# Design review: a minibinder against the RIPK1 death domain

The target was the death domain of human receptor-interacting serine/threonine-protein kinase 1 (RIPK1). Its site was a largely helical surface, with hydrophobic side chains bordered by polar and charged ones.

Target sequence: TDKHLDPIRENLGKHWKNCARKLGFTQSQIDEIDHDYERDGLKEKVYQMLQKWVMREGIKGATVGKLAQALHQCSRIDLLSSLIYVS

Starting minibinder, 81 residues: SEEMRYRRRAEPYVRIFERRFRARLPRGATEEEVWEAFAASFSEVAAMIPDEGVRRHFATQALMTLMEELRRAAERARRAQ

A model of the two together, with the target as the first chain:
């Protein structure tokens, strides 16, 4: 049930924040996303994090090379993808 | 909001990207093959989008699709061990 999933949800929540730190977001920026999209769920938080990263870097700055580096630094891609497709 | 309108306007481009991306993926694609298919498909479709706001939302959706396909390829590699 939902109580038995709480450690999994907490662990996955930590992974998106770790990814955000590796993409260069400050703790303050991470907290803002966390609060602003709390009712929208984890998938939307990840979307908003990536969108803000794309806006900051621009299309030129968010090239394939930078995408590869960012994804390499986010060691738990499989957990993030699972959260996007849960529900 | 204006961001939601950009996001919605990006959807047709996301569909074009997904079609091209999946067409480039061999059955049982490795992580390297996923990456190569993504880079080619992303570049082609991004060039079709003149509006920067729409292009940014396209990029975000394409990144989410890439993350899922990289996850699947990593899982296949683990199972093959």
């Amino acid at each position: 049930t939902d109580k038995h999933l709480d450690p999994i949800r907490e662990n996955l929540g930590k992974h998106w924040k770790n990814c955000a730190r590796k993409l260069g977001f400050t703790q303050s920026q991470i907290d803002e996303i966390d609060h602003d999209y709390e009712r929208d769920g984890l998938k939307e938080k990840v979307y908003q994090m990536l969108q803000k990263w794309v806006m900051r870097e621009g299309i030129k700055g968010a090239t394939v090379g930078k995408l590869a580096q960012a994804l390499h630094q986010c060691s738990r891609i499989d957990l993030l993808s699972s959260l996007i497709y849960v529900s | 909001s204006e961001e939601m309108r950009y996001r919605r306007r990006a959807e047709p481009y996301v569909r074009i990207f997904e079609r091209r991306f999946r067409a480039r993926l061999p059955r049982g694609a490795t992580e390297e093959e996923v990456w190569e298919a993504f880079a080619a498909s992303f570049s082609e479709v991004a060039a079709m989008i003149p509006d920067e706001g729409v292009r940014r939302h396209f990029a975000t959706q394409a990144l989410m699709t890439l993350m899922e396909e990289l996850r699947r390829a990593a899982e296949r590699a683990r199972r093959a061990q």

The binder initially laid helix 3 across the target's Tyr47, Leu50, Gln51 and Leu67, with further contacts from helices 1 and 2. All structures and changes in binding were computed predictions, and none was confirmed by measurement. Each candidate was compared with the parent sequence, meaning the best design up to that point.

## Candidate 1: W35I and M67I

In the W35I/M67I variant, predicted binding was far stronger than in the parent sequence, and both mutations were kept. On binder helix 2, Trp35 had touched the target's Leu67, Ala68 and Leu71, whereas Ile35 reached only Ala68. Binder Ile67 retained target Leu71 but lost Leu80 and a backbone hydrogen bond to Ser81. Lost contacts do not explain a gain, though removing the bulky indole may have let the helices settle better.

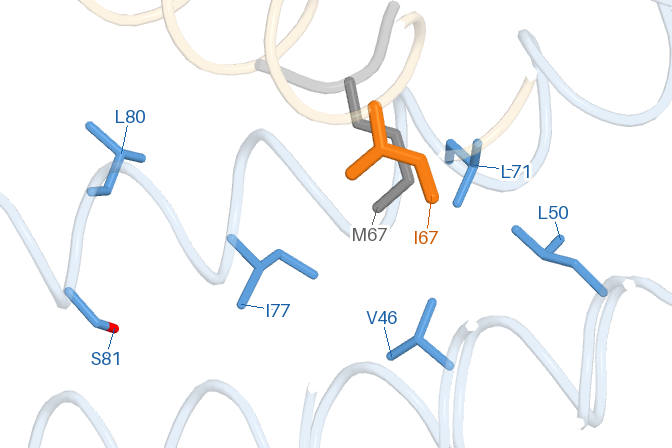
M67I near target Leu71, Leu80 and Ser81, with the old side chain gray, the new one orange and target residues blue. Here and below, any dashes link polar atoms that lie close in one sampled model; the description keeps to bonds found in a majority of the models.

## Candidate 2: R55M and I67M

With R55M and I67M, the binder was expected to bind about as tightly, so the parent sequence stayed. Binder residue 55 rested on target Ile59 with either side chain. The restored Met67 kept target Leu71 and added a backbone hydrogen bond to Ser75. This reversion suggested that W35I had driven the earlier gain, although R55M clouded the comparison.

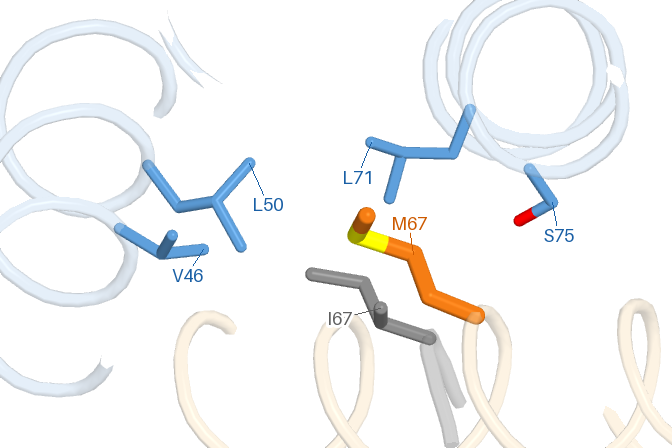
I67M beside target Leu71 and Ser75.

## Candidate 3: E3N and A74L

For E3N with A74L, the predicted outcome was a loss of affinity, and neither was kept. On binder helix 1, Glu3 had grazed target Gln51, while Asn3 found no lasting partner. On helix 3, Leu74 added target Asp78 to the existing Leu79 contact. Placing a hydrocarbon against a carboxylate may have carried a desolvation cost.

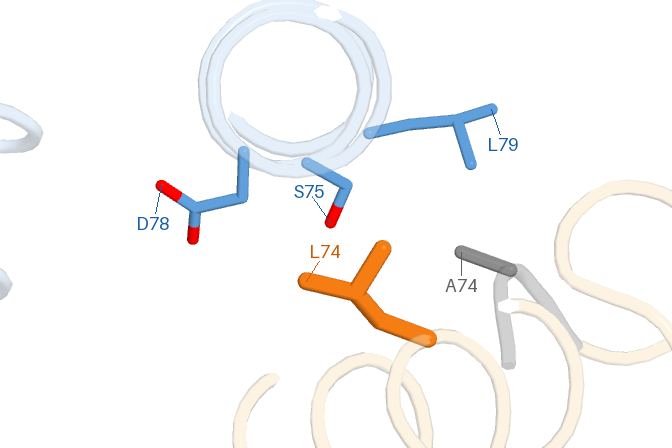
A74L beside target Asp78 and Leu79.

## Candidate 4: T60M and M64F

The binder bearing T60M and M64F was predicted to engage the target far less tightly than the parent sequence, and was dropped. In the middle of helix 3, Thr60 had hydrogen-bonded to target Gln51, and Met64 had lain against target Lys43, Val46, Tyr47 and Leu50. The mutant could not be placed reliably, so crowding by the bulkier side chains was only an inference.

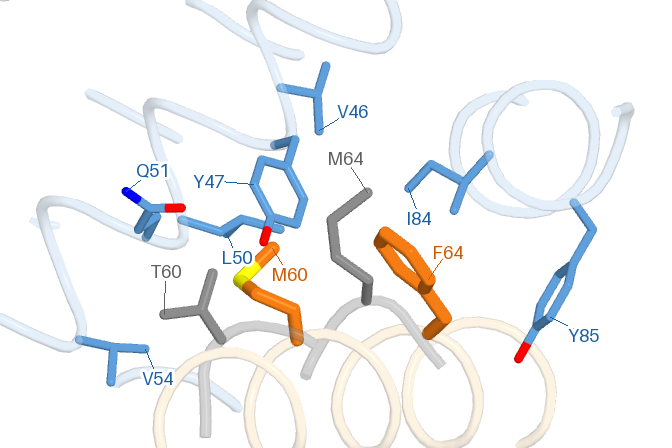
T60M and M64F with target Tyr47, Leu50 and Gln51.

## Candidate 5: Q61M and R71G

In the Q61M/R71G variant, modelled binding was stronger, and this became the parent sequence. Binder Met61 leaned on target Tyr47 as glutamine had, perhaps suiting the ring better by being less polar. Further along helix 3, Arg71 had held no stable contact in the parent sequence, and Gly71 only skimmed the target. Binder Met64 also gained target Ile84 and a backbone hydrogen bond to Tyr85. Neither mutation was tested alone.

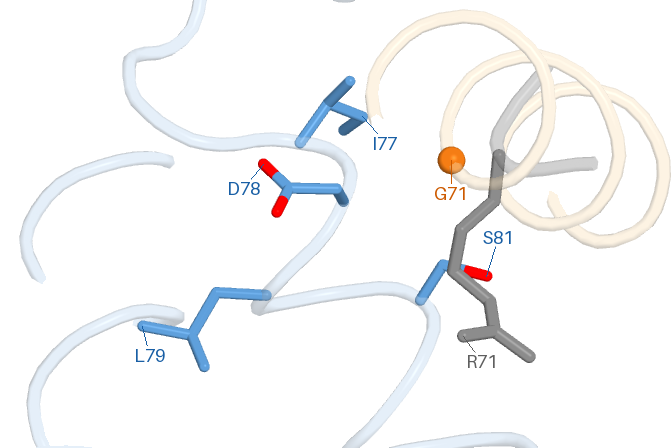
R71G near target Ile77, Asp78 and Ser81.

## Candidate 6: M64I and A74T

With M64I and A74T, the binder was expected to bind less tightly, and both were discarded. Binder Ile64 kept target Tyr47 and Ile84 but lost Lys43, Val46, Leu50 and the backbone bond to Tyr85. The shorter, branched side chain apparently lacked methionine's reach. Binder residue 74 was peripheral before and after.

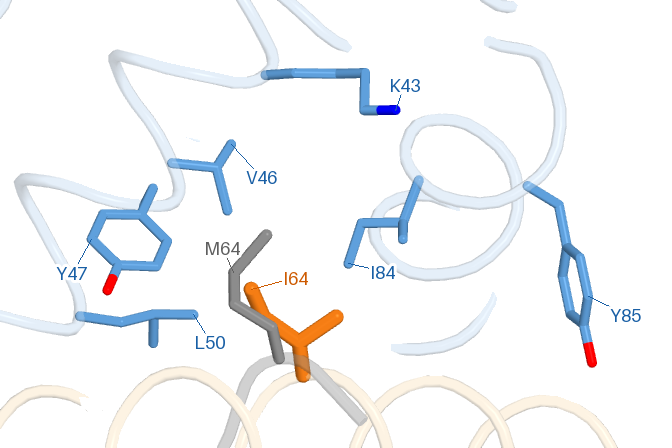
M64I among target Lys43, Val46, Tyr47, Leu50 and Ile84.

## Candidate 7: H57Y and I67Q

For H57Y with I67Q, the prediction was a large loss of affinity, and the parent sequence stood. Binder His57 had hydrogen-bonded to target Tyr47, while Ile67 had sat against target Leu71, Ile77 and Ser81. No trustworthy bound structure emerged. A larger ring at 57 or a polar amide in the mostly hydrophobic surroundings of 67 could have been responsible.

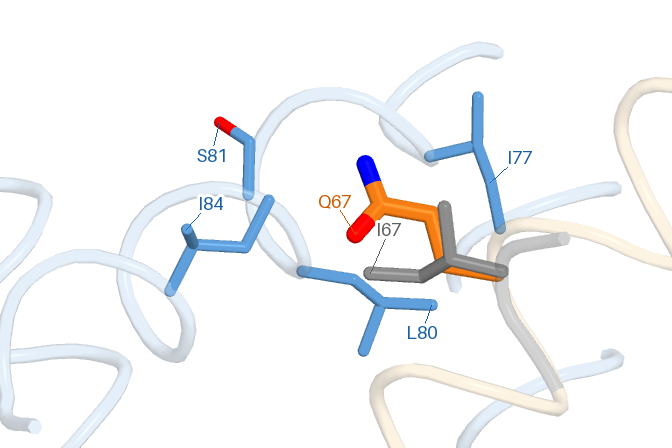
I67Q near target Ile77, Leu80 and Ser81, with the old binder laid onto the new pose.

## Candidate 8: S43D and R56P

The binder bearing S43D and R56P was predicted to engage the target about as tightly as the parent sequence, and was not adopted. On helix 2, Asp43 brushed target Gly61, where serine had made no lasting contact. On helix 3, Pro56 kept target Met55 and Ile59 but lost Val54, suggesting that arginine's length and charge were dispensable.

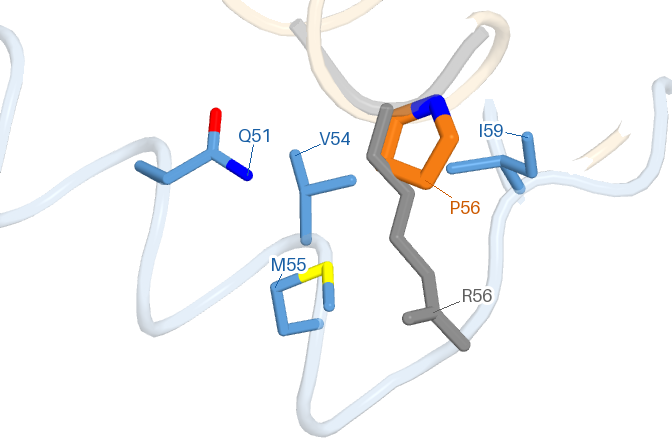
R56P beside target Val54, Met55 and Ile59.

## Candidate 9: A39D, S43D and R56A

In the A39D/S43D/R56A variant, computed binding was stronger, and all three mutations were carried forward. Binder Asp39 only grazed target Val64, Asp43 had no regular partner, and Ala56 reduced arginine's packing to glancing contact. These local changes did not explain the gain. Binder Ile35 and Leu66 both newly met target Val64, so the benefit may have been indirect.

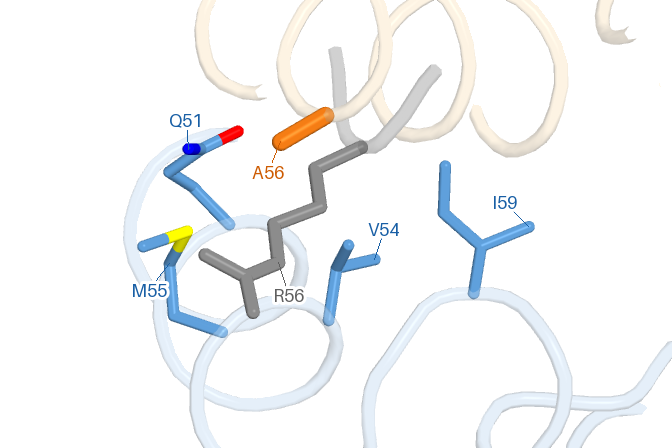
R56A near target Gln51, Val54, Met55 and Ile59.

## Candidate 10: A56I, M64L and L70R

With A56I, M64L and L70R, the binder was expected to bind less tightly, and none was retained. Binder Ile56 met target Met55, and Arg70, replacing a loosely engaged leucine, hydrogen-bonded to target His72. However, the binder shifted, and Leu64 held only target Lys43 and Leu50. As with isoleucine, a branched residue at 64 seemed unable to span methionine's patch.

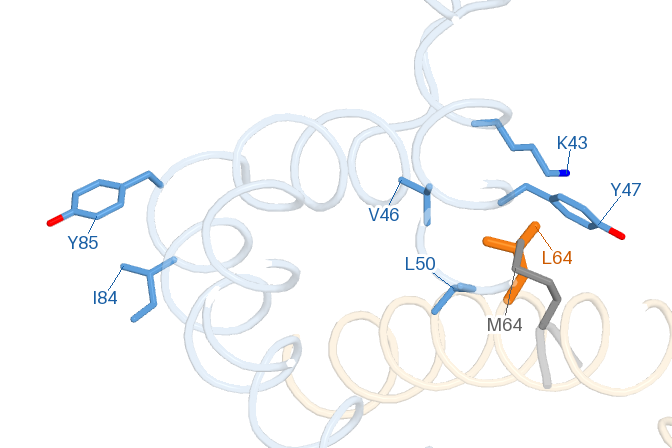
M64L among target Lys43, Tyr47, Leu50 and Ile84.

## Candidate 11: T60A, M61Q and L63A

For T60A, M61Q and L63A together, the predicted outcome was a large loss of affinity, and the set was rejected. Binder Ala60 kept its neighbours but lacked the hydroxyl to bond with target Gln51, while Gln61 still touched target Tyr47. Binder Ala63 exchanged target Trp53 for Leu50, and the binding position moved. Trimming two central side chains probably loosened the fit.

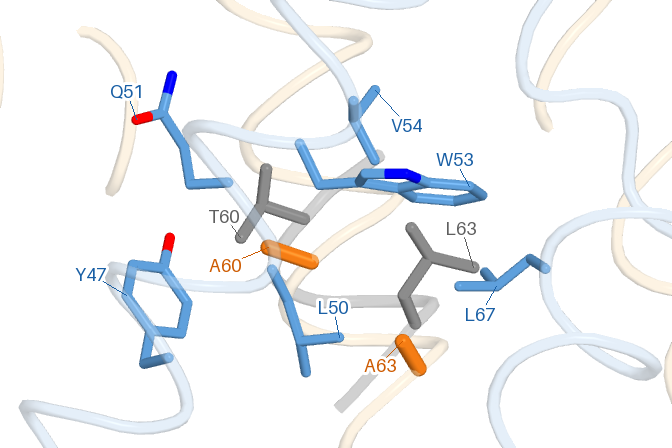
T60A and L63A with target Gln51, Trp53 and Leu67.

## Candidate 12: H57E and E68R

The binder bearing H57E and E68R was predicted to engage the target less tightly than the parent sequence, which stayed in place. Binder Glu57 preserved hydrogen bonds to target Tyr47 and Gln51, but its packing moved from Gln51 to Tyr47. Binder Arg68 remained against target Tyr85 without the backbone bond to Ser81. Either change could have contributed, as could the lost bond between binder Thr60 and target Gln51.

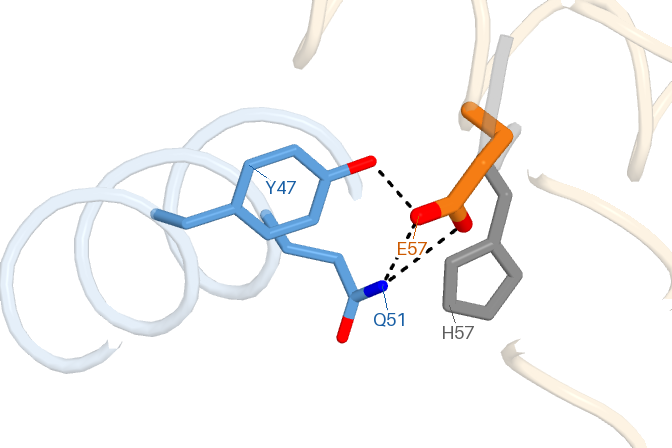
H57E beside target Tyr47 and Gln51.

## Candidate 13: F38Y and L63A

In the F38Y/L63A variant, modelled binding was weaker, and both mutations were set aside. On binder helix 2, either ring at 38 touched target Val64. Binder Leu63 had pressed against target Trp53 and Leu67, whereas Ala63 scarcely reached Leu50 and Leu67. Lost hydrophobic packing was the likelier cause, consistent with candidate 11.

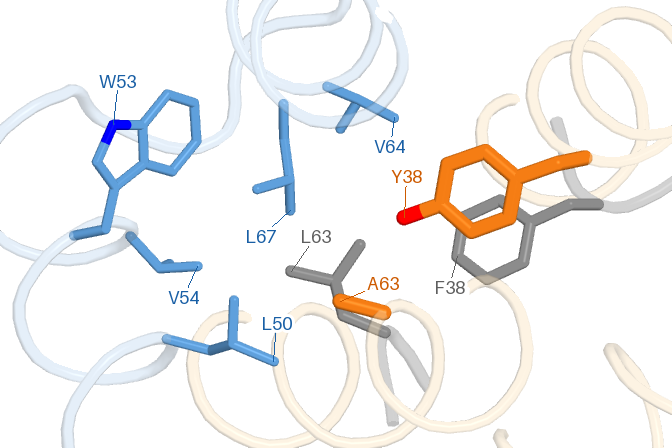
L63A and F38Y with target Trp53, Val64 and Leu67.

## Candidate 14: E31P, I35L and T60V

With E31P, I35L and T60V, the binder was expected to bind less tightly, leaving the parent sequence unchanged. On helix 2, Pro31 lost glutamate's hydrogen bond to target His72, and Leu35 met target Ala68 and His72 instead of Val64. Binder Val60, close to threonine in shape, added target Val54 but lost the bond to Gln51. The extra packing apparently failed to repay the missing polar contacts.

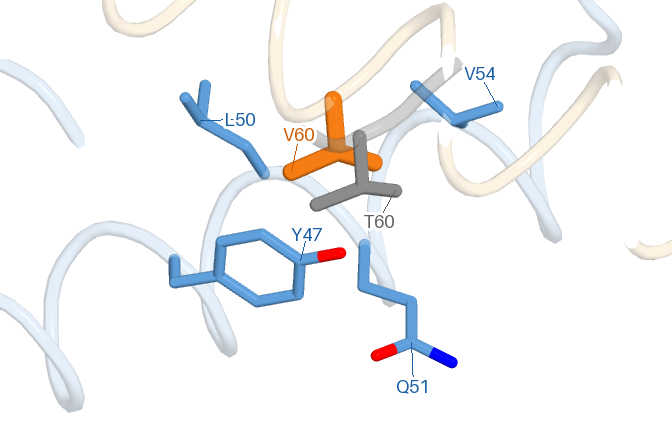
T60V among target Tyr47, Leu50, Gln51 and Val54.

## Candidate 15: G53E and A59L

For G53E with A59L, the prediction was a slight gain of affinity, and both entered the parent sequence. Early in binder helix 3, Glu53 lightly touched target Met55, where glycine had had no stable contact. Binder Leu59 kept alanine's contact with target Ile59 and added Val54, plausibly covering this hydrophobic edge more fully.

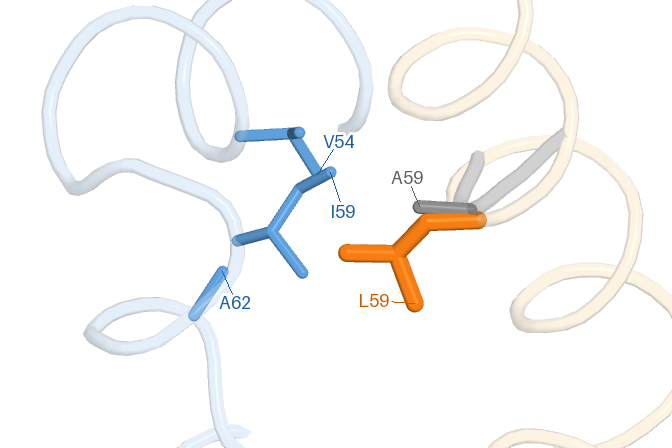
A59L beside target Val54, Ile59 and Ala62.

## Candidate 16: R7H, T60F and M64Y

The binder bearing R7H, T60F and M64Y was predicted to engage the target far less tightly than the parent sequence, and was abandoned. On helix 1, Arg7 had formed a salt bridge with target Glu44, which a shorter, mostly neutral histidine would struggle to replace. Binder Thr60 and Met64 had both fitted against target Tyr47 and Leu50. Aromatic rings may have overfilled that space, but the modelled complex was too uncertain to tell.

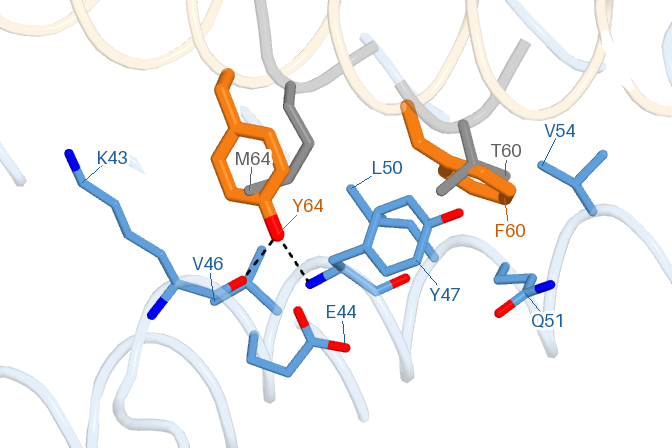
M64Y and T60F with target Val46, Tyr47, Leu50 and Gln51.

## What the target wants from a binder

Candidate 15 was the best design, with predicted binding far better than at the start and a confidently modelled interface. It carried W35I, A39D, S43D, G53E, R56A, A59L, Q61M, M67I and R71G.

Final sequence: SEEMRYRRRAEPYVRIFERRFRARLPRGATEEEVIEAFDASFDEVAAMIPDEEVRAHFLTMALMTLIEELGRAAERARRAQ

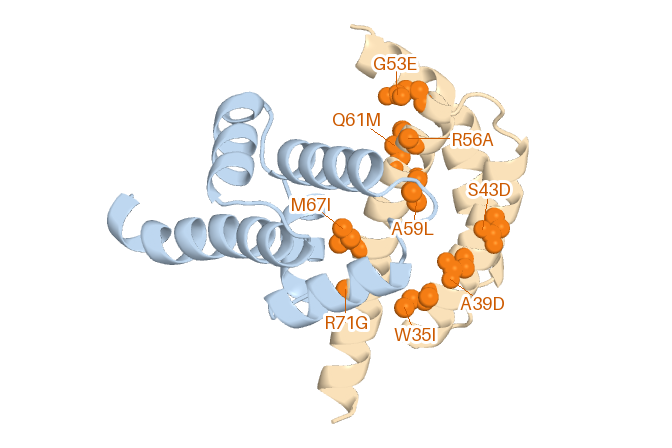
The final complex, with the target pale blue, the binder pale orange and side chains that differ from the start as orange spheres.

The predictions favored an interface carried by binder helix 3, although mutations always came in groups, so individual preferences remained inferences. At its centre were a small hydrogen-bonding Thr60 for target Gln51, a hydrophobic Leu63 for target Trp53 and Leu67, and a flexible, unbranched Met64 reaching from target Lys43 to Ile84.

Around these, the favored design placed nonpolar side chains at binder positions 59, 61 and 67, and isoleucine rather than tryptophan at 35. Its polar anchors included Arg7 to target Glu44, Glu31 to target His72, and His57 to target Tyr47 and Gln51. The binder did not need arginine at 56 or 71.

The predictions went most strongly against combinations that enlarged binder positions 60 and 64, trimmed both 60 and 63, or paired Tyr57 with Gln67. Candidates with branching at 64 or no hydroxyl at 60 also fared worse, even when they gained contacts elsewhere.